The target was the bacterial peptide methionine sulfoxide reductase MsrA.

Target sequence: MPISPLSARCCSLLLIAGFASPAMADNTDTASAVFAAGCFWCVEEAYDKVEGVVSTISGFSGGDVADPSYDQVVAGGTGHAEAVKVEYDPSRVDYDTLLYVFWRNVDPFAENRQFCDEGPSYRSALFPMDAEQRRLAEASREAVAERFDRQVATEISDFEAFYPAETYHQNFYDKNPLRYRFYKSACGRSDRLEEIWGDEAEASARS

Starting minibinder, 74 residues: QKLSSEDFEKKTKKFLKKMNKKLKKGEDEEHVFGEIKEFMDSADDDEFLIFFDAMMETVDKKYRKKIAQFLFHR

Predicted structure:
């Protein structure tokens, strides 16, 4: 028996002229993706600028410790990376575009660090949540390796769990704009990204 | 007891030049970074902007990265 959600949706739209139902709930389809590109304060800002991103959460992924604190992860031994979970509207932005943004916010050649932040918790990584994300993630890493004719250090590991960081870390760039700008400038993140990516550095969209 | 922006800038540049000199001479980095953190933590927003500009002007680039790691526990 063929079931047609689009036919039911079309019929609902025709039938509900003048009808006060909150149809927005039926239209709110989102997808998730998890990215580790070093300091999650900076990564959160990068994705909040992307059209079609609904929300971002800074946290931890890739390790074995459940519900870790920030201090546990920074001390080492949890296996976690600083990561951002991106919730997005797949009708407005696709995973390929989120990967484009990822790479322009990463030093692809740094191992167990990003910019001034050193240690395995600051490694770059992609955590694909399904087979399609994995296929696209692997293709994107191959494209970066080909573009620079160099090995890419970025890990690709299947997603297992994401643990939010403490409230202090959420929207840090917006809550602490002057402290954040100082950190980012002193760390040299933008300068290094420009060195690698040129005019594409920190892009929020394909041009 | 608020200094003018010009007087605060002068005080801040003098302070940071002294800190940079201590670092170049090999003084204990954690001690020097602690003094810088104390200054940064006490600054209001206007004072912090002056501090930021002075830091970028007076402190050697290699120490700026270490200071950022220290100040923000990264």

All structures and effects described here were computed, and none was confirmed by experiment.

The first design put leucine in place of Asp45, in helix 3 of the binder. The starting sequence, which served as the baseline, had no reliable placement on MsrA, so no contacts could be assigned to the aspartate. Predicted affinity decreased. The placement remained uncertain, and the mutation was dropped.

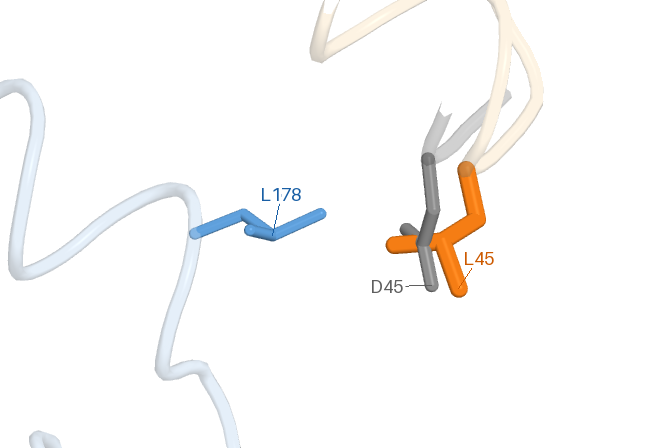
Leucine in place of Asp45 near target Leu178, with the old side chain in gray, the new one in orange and the target's residues in blue. Here and below, any dashes link polar atoms that lie close in one sampled model; the text follows the consensus of the predictions, so the two can differ.

Next came leucine in place of Arg74, the binder's C-terminal residue, whose partners were likewise undefined. This lowered predicted affinity. With neither version settled on the target, the structures offered no explanation.

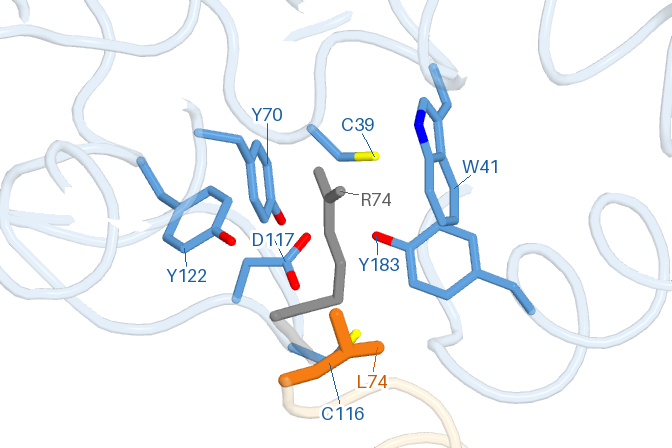
Leucine in place of Arg74, with target residues including Trp41, Tyr70, Asp117 and Tyr122.

Asparagine in place of Phe51 made a helix 3 position with no assignable contacts smaller and polar. Predicted affinity fell, and the binding mode stayed unresolved. Asparagine is a poor helix former, which may have contributed.

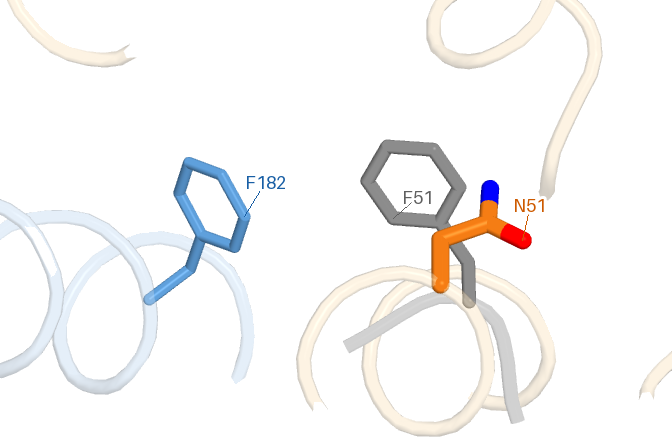
Asparagine in place of Phe51, beside target Phe182.

Another design tried methionine in place of Asp45, still without a known partner. The result was a decrease in predicted affinity, again with no dependable pose. Neither a branched nor a flexible hydrophobic side chain had improved on the aspartate.

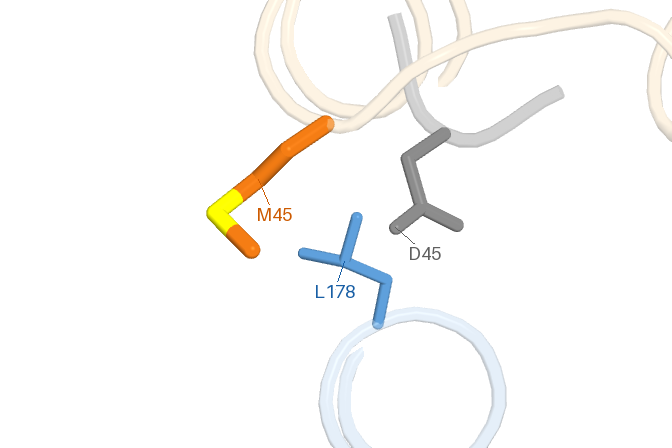
Methionine in place of Asp45, beside target Leu178.

Methionine was also tried in place of Arg74, at the end of the same unplaced baseline. Predicted affinity went down. The complex was still too uncertain to interpret, and the starting sequence remained the baseline.

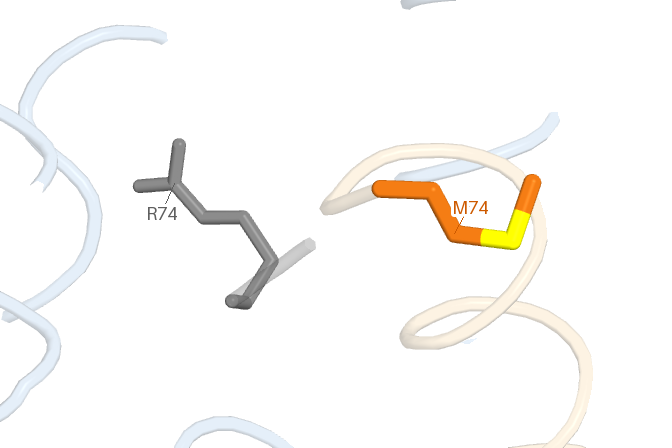
Methionine in place of Arg74, with the old binder laid onto the new pose and no target residue near enough to draw.

Alanine in place of Phe52 removed an aromatic ring, its contacts unknown, from helix 3. Predicted affinity increased greatly, and this design became the baseline. The binder now took up a well-defined position, with Ala52 against target Phe182. A plausible reading is that the bulky ring had kept the helix from approaching the target, whereas a methyl group left room for Phe182.

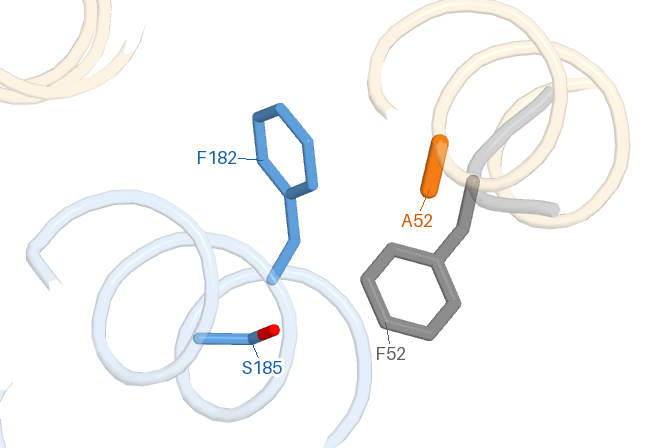
Alanine in place of Phe52, with target Phe182 and Ser185.

On that background came isoleucine in place of Met40, a helix 2 residue that only grazed target Arg179. Predicted affinity decreased. Isoleucine grazed the same arginine, but elsewhere binder Ala68 lost its packing with target Ala186, as did binder Arg74 with target Asp117 and Tyr122. The β-branched side chain may have shifted how the binder's helices sat together.

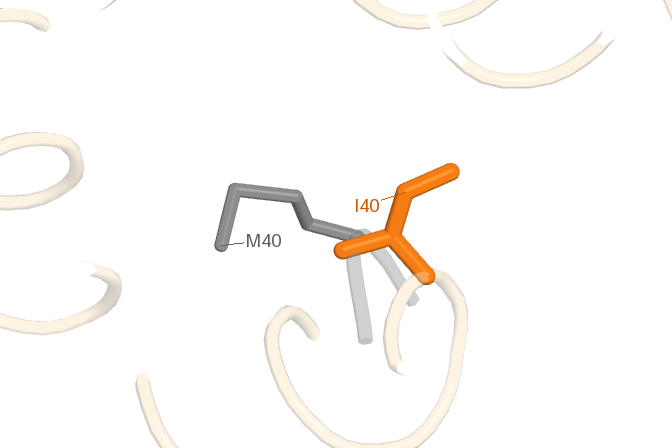
Isoleucine in place of Met40, with no target residue near enough to draw.

Leucine in place of Arg74 was then revisited. In this baseline the arginine lay against target Cys39, Trp41, Asp117, Tyr122 and Tyr183, hydrogen-bonded to Tyr70 and formed salt bridges with Glu82 and Asp117. Predicted affinity dropped steeply, and the binder lost its defined position. Leucine has neither charge nor side-chain hydrogen-bond donors, so it was probably a poor match for this aromatic, acidic pocket.

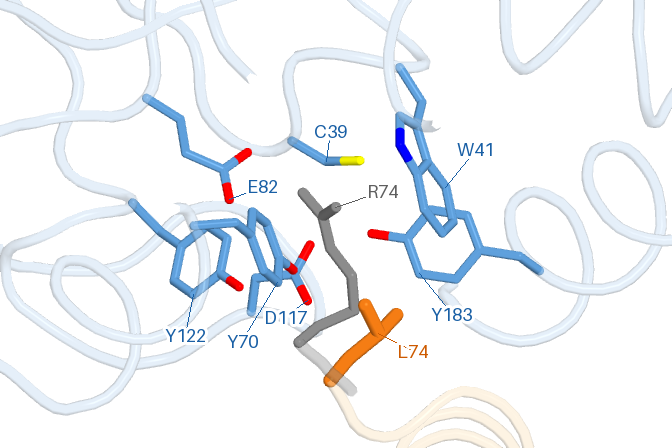
Leucine in place of Arg74, among target residues including Trp41, Tyr70, Glu82 and Asp117.

Valine in place of Arg74 offered that same pocket a shorter, branched side chain. Predicted affinity declined, and the binder could not be placed reliably. The penalty was milder than with leucine, for no evident reason, though both results fit the loss of arginine's polar interactions.

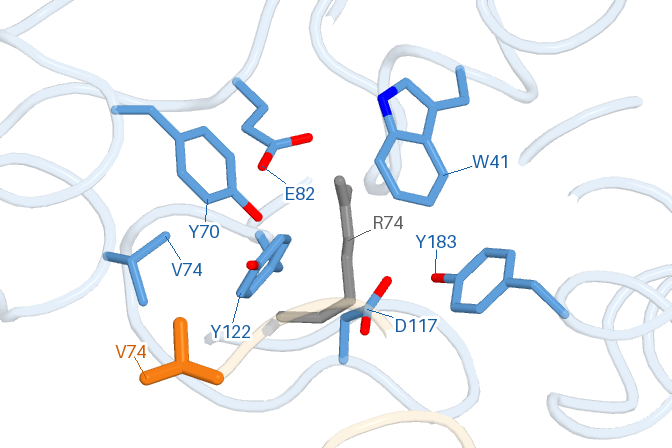
Valine in place of Arg74, laid onto the earlier design's pose, with target residues including Trp41, Glu82 and Asp117.

The next mutation was histidine in place of Gln69, which sat in helix 4 and only brushed target Cys116, Asp117 and Glu118. A large increase in predicted affinity followed, and His69 joined Ala52 in the baseline. The histidine rested against target Cys116, Asp117 and Tyr122 and hydrogen-bonded to Asp117. Its compact ring likely suited this loop by providing a flat surface and a polar group together.

Its neighbors adjusted as well. Binder Ala68 gained contact with target Cys187. Binder His73 picked up packing with target Trp41 and a new hydrogen bond to Tyr70, while giving up its packing and backbone hydrogen bond with Tyr70 and its bond to Asp71.

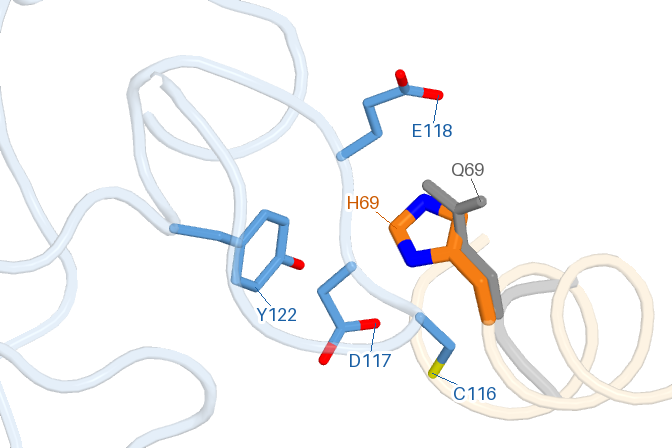
Histidine in place of Gln69, with target Cys116, Asp117, Glu118 and Tyr122.

Back in helix 3, phenylalanine went in place of Met55, which leaned on target Phe182. Predicted affinity rose, and the mutation was carried forward. Phe55 kept that contact, binder Phe51 now also reached Phe182, and binder Met56 moved from Phe182 to target Ala186. Target Arg179 lost a salt bridge with binder Asp45 and a hydrogen bond with the backbone of binder Ala43. Aromatic packing around Phe182 apparently outweighed those losses.

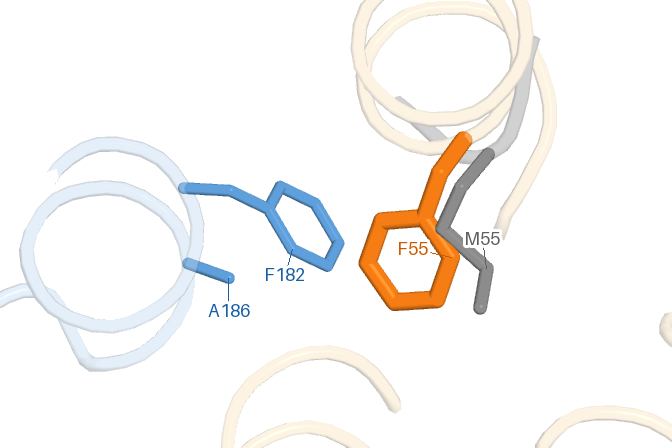
Phenylalanine in place of Met55, with target Phe182 and Ala186.

Tyrosine in place of Phe72 added a hydroxyl to a helix 4 ring nestled among target Trp41, Arg179, Phe182 and Tyr183. Predicted affinity decreased sharply. Tyrosine retained all those neighbors and hydrogen-bonded to the Arg179 backbone, while binder Ala43 and His73 gained hydrogen bonds to target Arg179 and Tyr122, respectively. The contacts therefore do not explain the loss, although burying a hydroxyl may have cost more than the new bonds repaid.

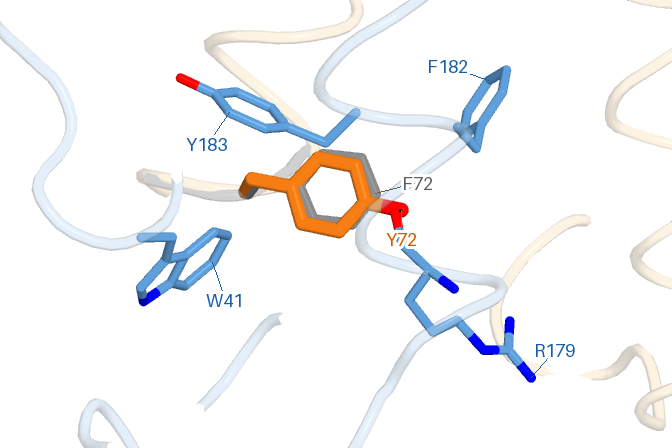
Tyrosine in place of Phe72, with target Trp41, Arg179, Phe182 and Tyr183.

Lysine was then put in place of Phe48, a helix 3 residue lying across target Leu178, Arg179 and Phe182. There was a large decrease in predicted affinity, and the pose became uncertain. The mutation probably both removed hydrophobic packing and brought a positive charge close to Arg179.

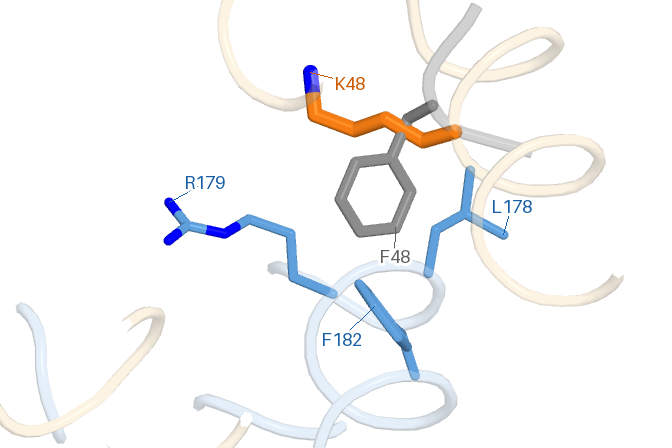
Lysine in place of Phe48, with target Leu178, Arg179 and Phe182.

Glutamine in place of Arg64 neutralized a helix 4 residue in marginal contact with target Ala186. Predicted affinity was essentially unchanged, so the baseline stood. Glutamine made the same glancing contact, suggesting that the charge mattered little here.

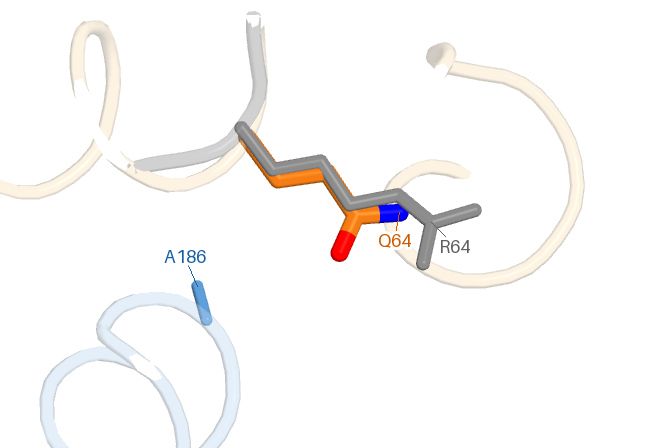
Glutamine in place of Arg64, beside target Ala186.

Lysine in place of Glu38 reversed a charge in helix 2, at a position with no persistent target contact. Predicted affinity held about level, and the mutation was not kept. Lysine found no steady partner either, presumably because the position lay outside the interface.

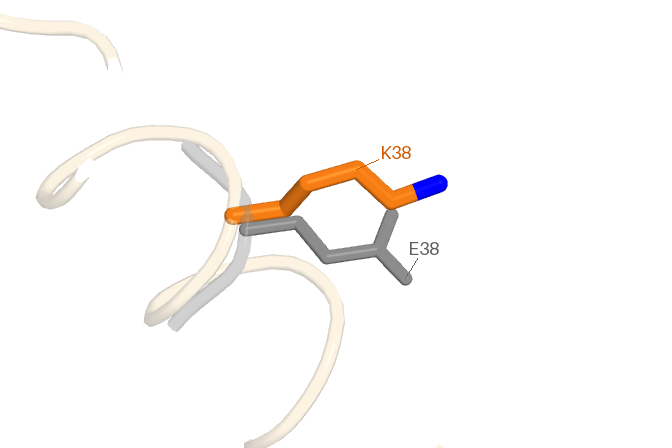
Lysine in place of Glu38, with no target residue near enough to draw.

With leucine in place of Phe48, the ring that touched target Leu178, Arg179 and Phe182 gave way to an aliphatic group. This made little difference to predicted affinity, and Phe48 stayed. Leucine still met Leu178 and Arg179 but not Phe182, which binder Met40 now contacted. Set beside the lysine result, this suggested that hydrophobic character mattered more than aromaticity at this position.

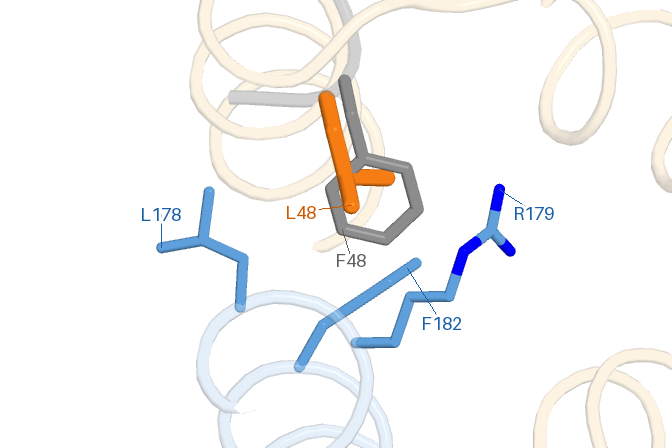
Leucine in place of Phe48, with target Leu178, Arg179 and Phe182.

Tyrosine in place of Lys65 changed a helix 4 residue that ran alongside target Cys116 and Cys187. Predicted affinity scarcely moved, and lysine was retained. Tyrosine touched both cysteines and target Gly188, and binder Met56 regained target Phe182. Either the lysine's aliphatic stem or a ring seemed able to cover this patch, with no clear benefit from the extra contact.

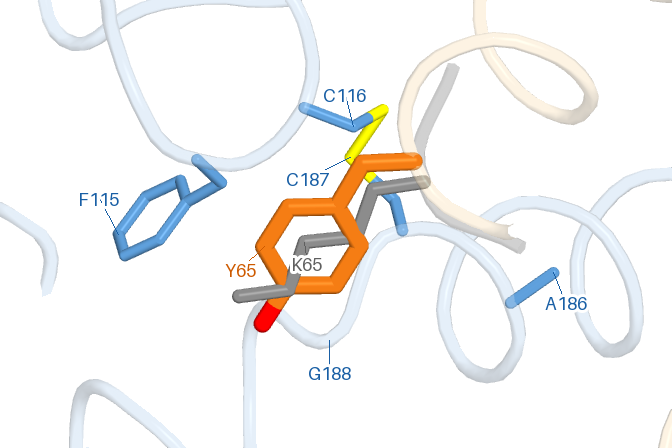
Tyrosine in place of Lys65, with target residues including Cys116, Cys187 and Gly188.

Tryptophan in place of His69 enlarged the ring that contacted target Cys116, Asp117 and Tyr122 and hydrogen-bonded to Asp117. Predicted affinity fell a long way. Tryptophan touched target Val74, Asp117 and Tyr122 but lacked the hydrogen bond and the Cys116 contact. Binder His73 also lost its packing with target Trp41 and Tyr183 and its hydrogen bond to Tyr183. The indole was likely too large to preserve the arrangement that the two histidines had made.

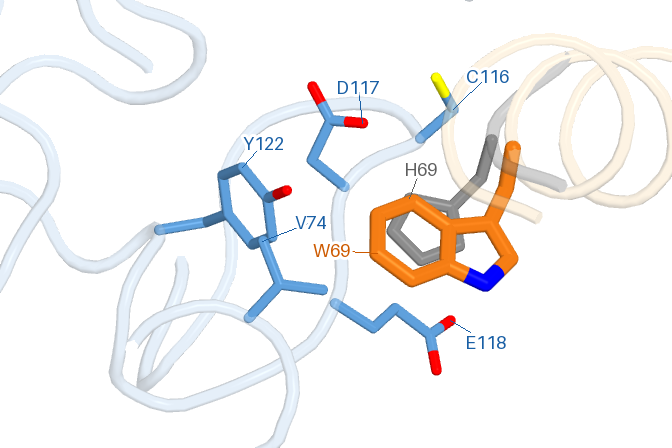
Tryptophan in place of His69, with target Val74, Cys116, Asp117, Glu118 and Tyr122.

The best design overall carried alanine in place of Phe52, phenylalanine in place of Met55 and histidine in place of Gln69. Its predicted affinity was far above that of the start, and its modelled interface was well defined.

Final sequence: QKLSSEDFEKKTKKFLKKMNKKLKKGEDEEHVFGEIKEFMDSADDDEFLIFADAFMETVDKKYRKKIAHFLFHR

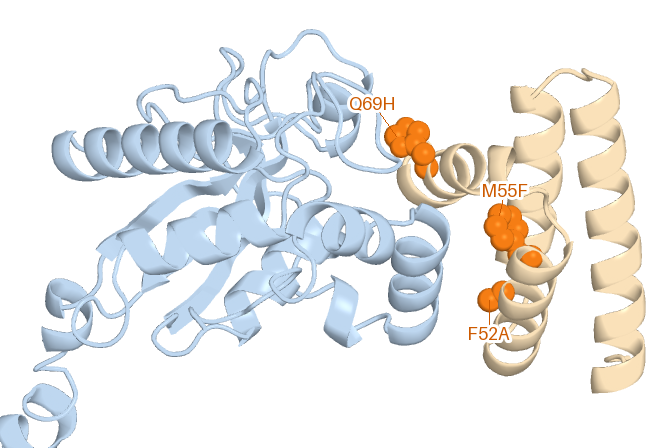
The whole final complex, with the target in pale blue, the binder in pale orange and the side chains that differ from the start as orange spheres.

Taken together, the predictions favored a binder that engaged MsrA through helices 3 and 4. Helix 3 supplied a largely hydrophobic face, with a small residue at position 52 and the rings of Phe51 and Phe55 around target Phe182. Position 48 suited phenylalanine or leucine against target Leu178 and Arg179. Binder Asp45 and Leu49 also met Leu178, and binder Met56 covered target Ala186.

On helix 4, the predictions favored phenylalanine at position 72, among target Trp41, Phe182 and Tyr183, and a compact hydrogen-bonding histidine at position 69, facing target Asp117. Binder His73, never itself varied, hydrogen-bonded to target Tyr70, Asp117 and Tyr183, while binder Ala68 and the more tolerant position 65 added packing. Arginine was preferred to every hydrophobic replacement tried at position 74, although those designs preceded His69 and Arg74 was not among the final contacts.

The changes to avoid, by these predictions, were a bulky ring at 52, a positive charge at 48, an added hydroxyl at 72 and an oversized ring at 69. Isoleucine at 40 was also disfavored, as were asparagine at 51 and leucine or methionine at 45, though those at 51 and 45 were tried only before the binder had a defined pose.